# Designing a nanobody against the DNA-binding protein VF530

The target is the DNA-binding protein VF530 from an unclassified Pseudoalteromonas.

Target sequence: MSAKEIYQNNPLQGVKLETILNELVDHFGWEILHAYLQINCFKKNPSILSSLKFLRKTQWAKEKIESFYMYKLLGYPKADDEQFQLPPRDRVVPSHHKARGPANLSLDDAQKLQEKKSKVARRFNSTPDNPWGQ

Starting nanobody, numbered sequentially along the chain: QVQLVESGGGLVQPGGSLRLSCAASGFTLYYYDVYWVRQAPGKGPEWLSHMESMSETAKYTDSVKGRFTISRDNAKNTLYLQMNSLKPDDTAVYYCVAAVFRDGLLEYWGQGTQVTVSS

Predicted complex (target, then binder):
């Protein structure tokens, strides 16, 4: 089996930023997108035009929506550890990975995720008796 | 393979400044939540600052807000903590931590760097 038969074209290849944003907004809406991505221009008076202007200038935000599109809207399996180290558009995608469709997301799910990120001690609660252990 | 290495600690007088560095290798720091944590003698660890993955936004605990600044240089794969107006109470071992939640919590810790603030 050749290397090309083991891998597929990255699903983001050739997909414009405007297309990504429109599809994300159409499916999830601005409120869910802001809750998960923490992009301020998605919160107050959001629009496709204003958001595209920001995204085109802001690499971190661009990568956030690209990742969200691939893994939450299209529903691809998460990248392996090596590919996780690369920008979403640069990742090599196994040919057996399939789009599973949109995740079912809620504001409560977004809040739970942000709580995990904000509290180091909470993440340590899932470890043995020494959460600060070296 | 994966490694975090802190540096820049030392002895400094009250009111002084230090800049801590945390060089990451074997992974791309940008895609991880990153933290500065310190542990003073006889105390538990204290969370100081957090910068989210793929973000320029930083958060601080009240005791260091306005005095300490976290920053990240993605080209150098390095995290920094600029510490100003240092006090004896800031004496501790300082750790950088990189974390991600993928298949459960994955955390990497540096070895720590000693900061001592005394006259």
């Amino acid at each position: 089996m050749s290397a090309k038969e083991i891998y597929q074209n990255n699903p983001l290849q050739g997909v414009k930023l405007e297309t990504i944003l429109n599809e994300l907004v159409d499916h999830f809406g601005w409120e869910i997108l802001h809750a998960y991505l923490q992009i301020n221009c998605f919160k107050k008076n959001p629009s496709i035009l204003s958001s595209l202007k920001f995204l085109r200038k802001t690499q971190w935000a661009k990568e956030k929506i690209e990742s969200f599109y691939m893994y939450k809207l299209l529903g691809y399996p998460k990248a392996d550890d090596e590919q996780f180290q690369l920008p979403p558009r640069d990742r090599v995608v196994p040919s057996h990975h399939k789009a599973r469709g949109p995740a079912n997301l809620s504001l409560d799910d977004a809040q739970k995720l942000q709580e995990k990120k904000s509290k180091v001690a909470r993440r340590f609660n899932s470890t043995p008796d020494n959460p600060w252990g070296q | 393979q994966v490694q975090l290495v802190e540096s820049g600690g030392g002895l400094v007088q009250p009111g002084g400044s230090l800049r801590l560095s945390c060089a990451a290798s074997g992974f791309t720091l940008y895609y991880y939540d990153v933290y500065w944590v310190r542990q003073a003698p006889g105390k538990g660890p204290e969370w100081l600052s957090h910068m989210e993955s793929m973000s320029e936004t930083a958060k601080y605990t009240d005791s260091v807000k306005g005095r300490f600044t976290i920053s990240r240089d993605n080209a150098k794969n390095t995290l920094y903590l600029q510490m100003n107006s240092l006090k004896p109470d800031d004496t501790a071992v300082y750790y950088c931590v990189a974390a991600v939640f993928r298949d459960g919590l994955l955390e990497y810790w540096g070895q720590g760097t000693q900061v001592t603030v005394s006259s």

All structures and outcomes here are computational predictions, and none has been measured in the laboratory.

## CDR1, CDR2 and the Trp60 helix

The change M54L, in the binder's CDR2, is strongly disfavored by the calculation. Met54 packs against the target's Lys64, whereas the leucine variant yields no reliable placement on the target. Methionine's long, flexible chain may fit where a branched one cannot, though there are no new contacts to check this against.

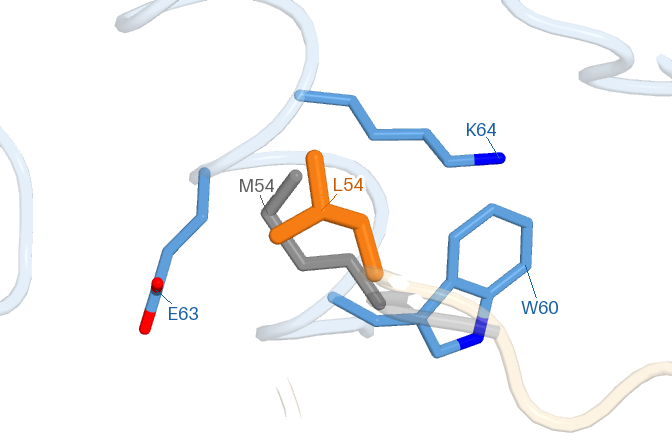
M54L overlaid on the earlier design's pose beside target Trp60, Glu63 and Lys64, with the old side chain gray, the new one orange and target residues blue. Throughout, dashed lines are the polar contacts of just the one model drawn; a bond that most other predictions lack is treated as absent in the text.

A variant combining Y31R (CDR1), E56D (CDR2) and A99T (CDR3) outperforms the starting design in silico and becomes the running best. Tyr31 hydrogen-bonds to the target's Glu63; Arg31 forms a salt bridge there and adds hydrogen bonds to the backbone of Gln85 and Leu86, despite lying near the target's positive Arg91. Asp56 packs against and hydrogen-bonds to target Trp60, which Glu56 only grazes. Thr99 brushes target Val120, where alanine has no lasting contact. The new polar bonds plausibly help, but the binder also shifts position, and no single change can take the credit.

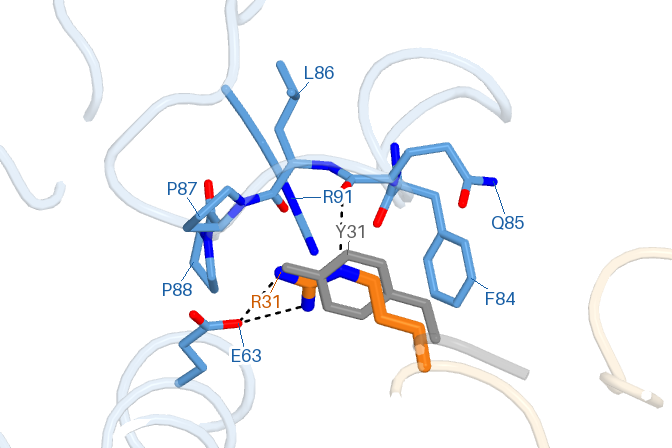
Y31R with target Glu63, Phe84, Gln85, Leu86 and Arg91.

With Y35R, at the end of CDR1, predicted affinity is much lower. Tyr35 lies against the target's Val120, Ala121 and Phe124, while arginine only skims Lys117 and Val120. The binder's framework Trp47 also loses its contacts with target Phe124 and Asn125. This largely nonpolar patch seems to suit a ring better than a charge.

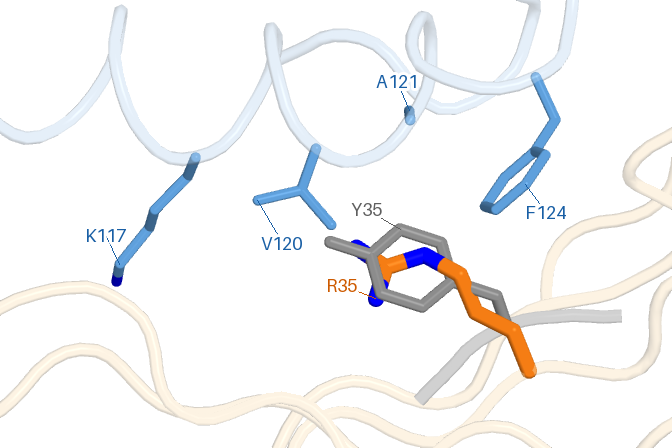
Y35R with target Lys117, Val120, Ala121 and Phe124.

Y30L, also in CDR1, is predicted to boost binding and is carried forward. Tyr30 packs against the target's Trp60 and Glu63 and hydrogen-bonds to the latter. Leucine keeps only the Trp60 contact, so the contacts do not explain the gain.

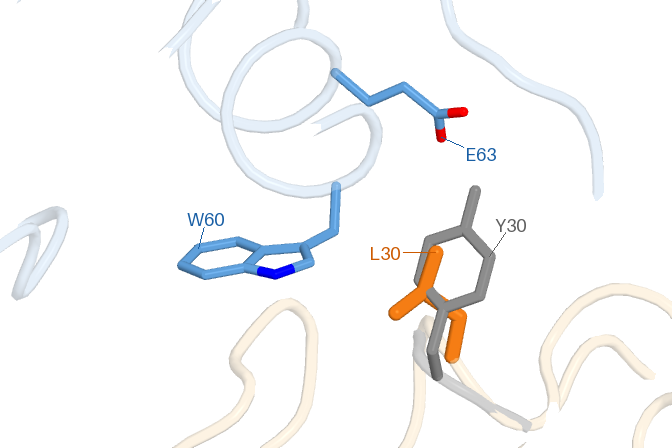
Y30L with target Trp60 and Glu63.

Together, the CDR2 changes S55G and T57N leave predicted affinity about level, and neither is kept. Binder residue 55 grazes target Trp60 as either serine or glycine. Asn57 brushes target Gln38, where threonine has no stable partner. Both positions appear peripheral.

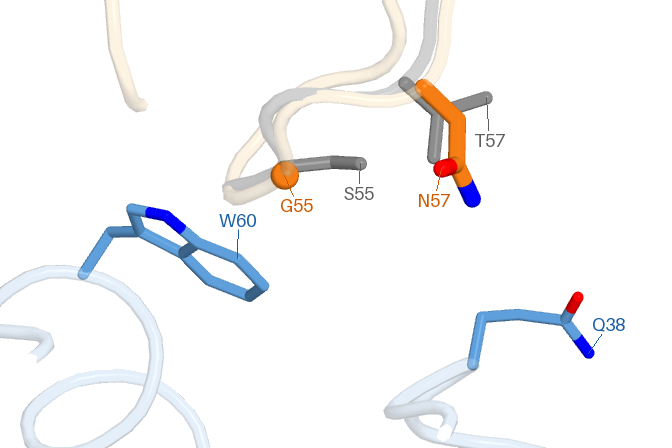
S55G and T57N with target Gln38 and Trp60.

## CDR2, CDR3 and the target's Asp81 and Phe84

A variant with A58T (CDR2) and L106R (CDR3) is more likely to bind, by the model, and becomes the running best. Binder residue 58 has no persistent target contact before or after. Leu106 has none either, but Arg106 forms a salt bridge with the target's Asp81. That charge pair is the likelier source of the gain, although neither change is tested alone.

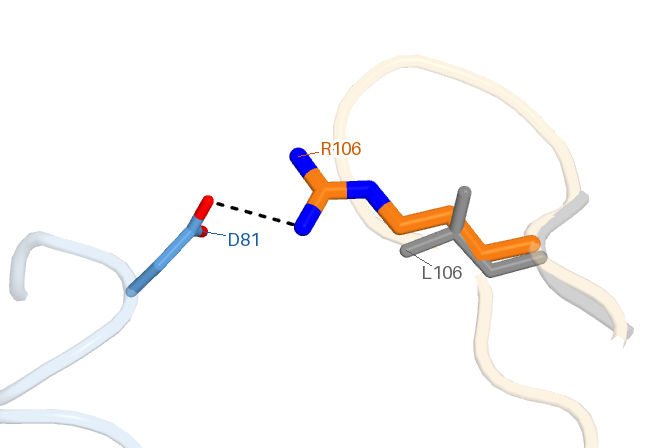
L106R with target Asp81.

Pairing M54W with the CDR3 change V100W is predicted to diminish binding sharply. By now Met54 packs against target Trp60, Glu63 and Lys64; tryptophan gives up Trp60 and reaches Phe84 instead. Trp100 keeps valine's contact with Phe84 and adds Asp81. Meanwhile the binder's Tyr32 loses its packing on Phe84, and its Asp103 comes close to the like-charged Asp81. Two bulky rings may crowd this site, but their effects cannot be separated.

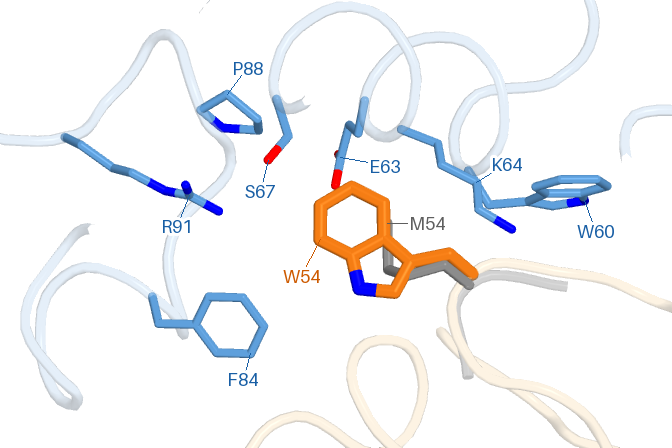
M54W with target Trp60, Glu63, Lys64 and Phe84.

## CDR1 and the target's Phe84 and Gln85

The variant carrying R31L and Y32T underperforms the running best in silico by a wide margin. In the running best, Arg31 pairs with target Glu63 and hydrogen-bonds to the backbone of Phe84, Gln85 and Leu86, while Tyr32 packs on Phe84 and hydrogen-bonds to Gln85. The model cannot place the variant with confidence, perhaps because two neighboring anchors go at once.

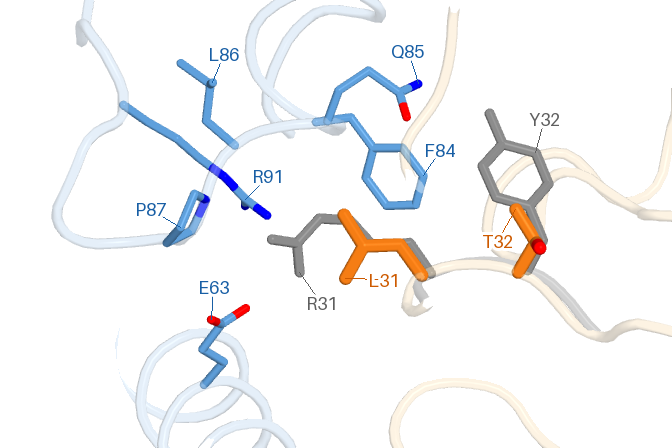
R31L and Y32T overlaid on the earlier design's pose, with target Glu63, Phe84, Gln85 and Leu86.

Predicted affinity is far lower with R31Q and D56W. Of the target contacts Arg31 makes, neutral glutamine retains only packing and a backbone hydrogen bond at Phe84. Trp56 packs against the target's Thr58 and Trp60 but lacks aspartate's hydrogen bond, and the binder's Met54 loses Trp60. The added bulk seems a poor trade for polar bonds, though either change could be responsible.

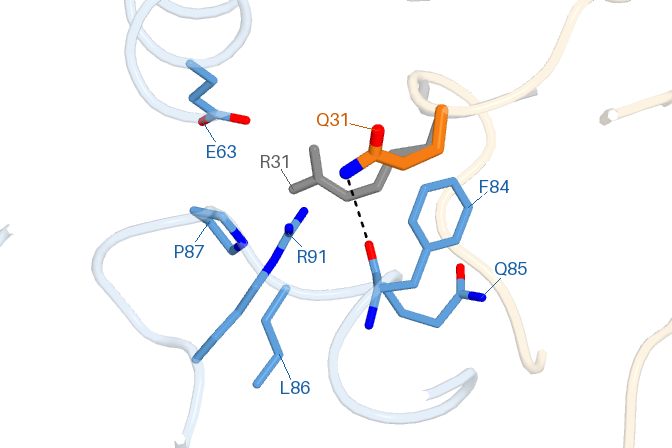
R31Q with target Glu63, Phe84, Gln85 and Leu86.

Y32L alone makes the design much less likely to bind, by the model. Tyrosine engages target Phe84 and Gln85, but leucine holds no steady contact. The binder's Phe27 picks up packing on both, evidently without compensating. Hydrophobicity alone appears insufficient at position 32.

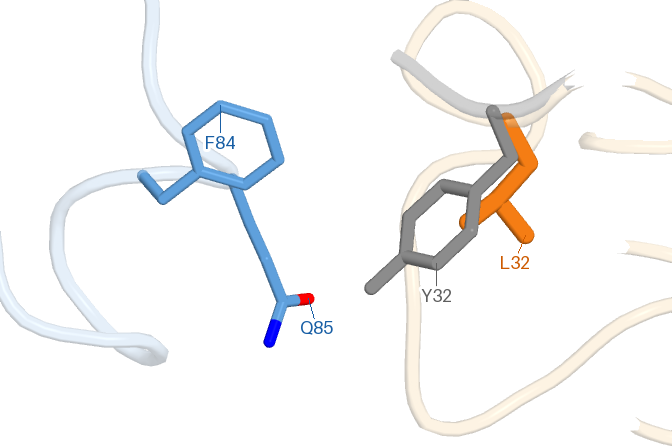
Y32L with target Phe84 and Gln85.

The calculation strongly disfavors Y32R. Arginine is long and can donate hydrogen bonds, yet it makes only glancing contact with target Phe84 and Gln85. Reach and polarity apparently cannot replace tyrosine's rigid ring and hydroxyl.

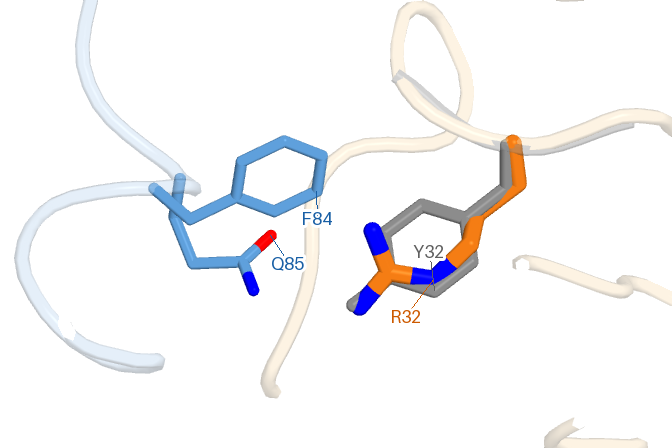
Y32R with target Phe84 and Gln85.

## CDR3 and the Lys78 loop

Combining S53D (CDR2) with R102S (CDR3) is predicted to diminish binding greatly. Ser53 only grazes the target's Lys64 and Lys117, whereas Asp53 gains a salt bridge to Lys117, as does the binder's Asp33. However, Ser102 merely brushes target Lys78, giving up arginine's salt bridge to Asp81, hydrogen bond to the Ala79 backbone and packing on Phe84. That loss probably outweighs the new charge pairs, although the changes are not tested separately.

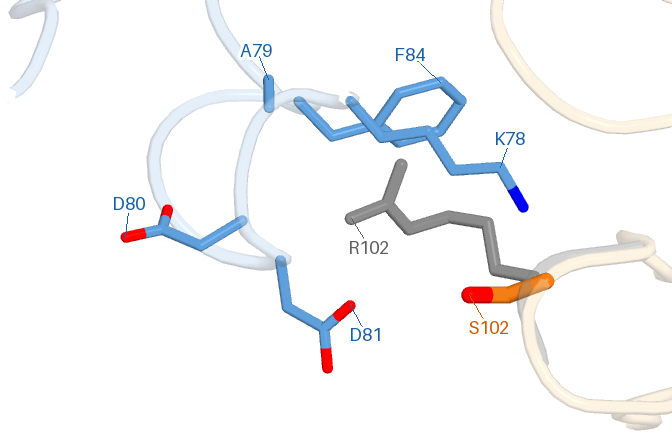
R102S with target Lys78, Ala79, Asp81 and Phe84.

D103G, in CDR3, makes little difference to predicted affinity and is not carried forward. Glycine loses the salt bridge that Asp103 makes with the target's Lys78. A charge pair on a loop may be worth little if water competes for both partners.

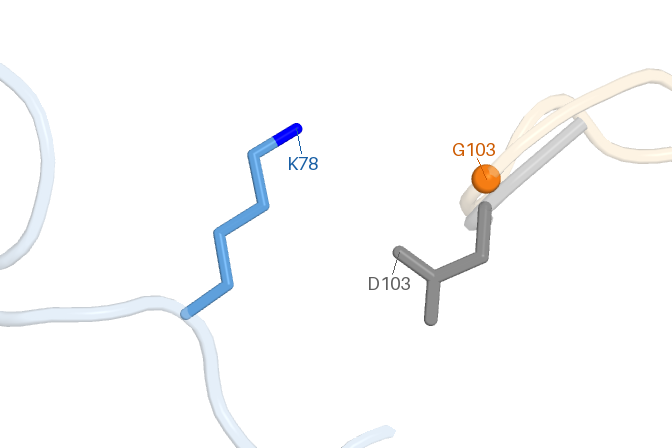
D103G with target Lys78.

## CDR1 and the target's Glu63 and Phe84 to Pro88

R31W underperforms heavily in silico. Tryptophan keeps hydrogen bonds to the target backbone at Phe84 and Gln85 and extends its packing to Pro87 and Pro88. It loses arginine's salt bridge to Glu63 and hydrogen bond to Leu86, and the binder's Met54 leaves Trp60. This single change suggests that the polar links at position 31 matter more than extra packing.

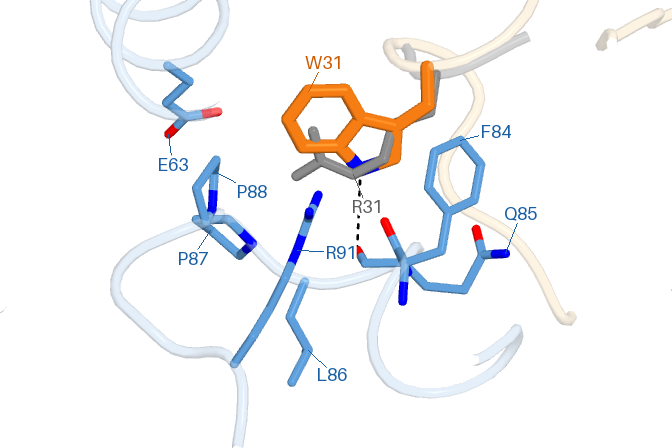
R31W with target Glu63, Phe84, Gln85, Leu86, Pro87 and Pro88.

With Y32V, the design is far less likely to bind, by the model. Valine keeps neither of tyrosine's contacts with target Phe84 and Gln85. The binder's Thr28 also stops packing on Gln85, and its Arg31 loses the bond to Leu86, so Tyr32 may help seat the surrounding loop.

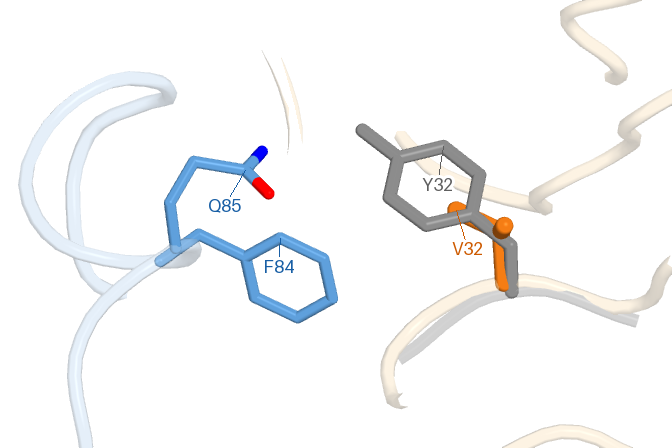
Y32V with target Phe84 and Gln85.

## What the target wants

The best design overall carries Y30L, Y31R, E56D, A58T, A99T and L106R. Its predicted affinity is much higher than the starting design's, and its interface is modelled with confidence.

Final sequence: QVQLVESGGGLVQPGGSLRLSCAASGFTLLRYDVYWVRQAPGKGPEWLSHMESMSDTTKYTDSVKGRFTISRDNAKNTLYLQMNSLKPDDTAVYYCVATVFRDGLREYWGQGTQVTVSS

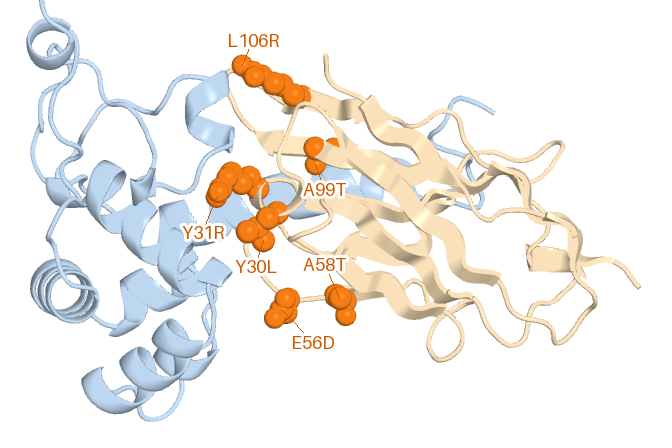
The final complex, with the target pale blue, the binder pale orange and side chains that differ from the start as orange spheres.

In CDR1, the predictions favor arginine at 31, linking the target's Glu63 to the backbone of Phe84 through Leu86, and tyrosine at 32, against Phe84 and Gln85. They favor compact, nonpolar leucine over tyrosine at 30, beside target Trp60. Tyrosine at 35 suits the target's Ala121 and Phe124, the latter also contacted by the binder's framework.

In CDR2, they favor flexible methionine at 54 along the Trp60 helix. With less certainty, since the evidence comes from combined changes, they favor aspartate at 56 for target Trp60, and arginines at CDR3 positions 102 and 106 for target Asp81. Binder positions 55, 57 and 103 appear tolerant of the changes tried.

The calculations argue against replacing Tyr32 with aliphatic or charged residues, putting arginine at 35, or swapping Met54 for leucine. They also discourage adding tryptophan for bulk, since every variant that does so fares much worse.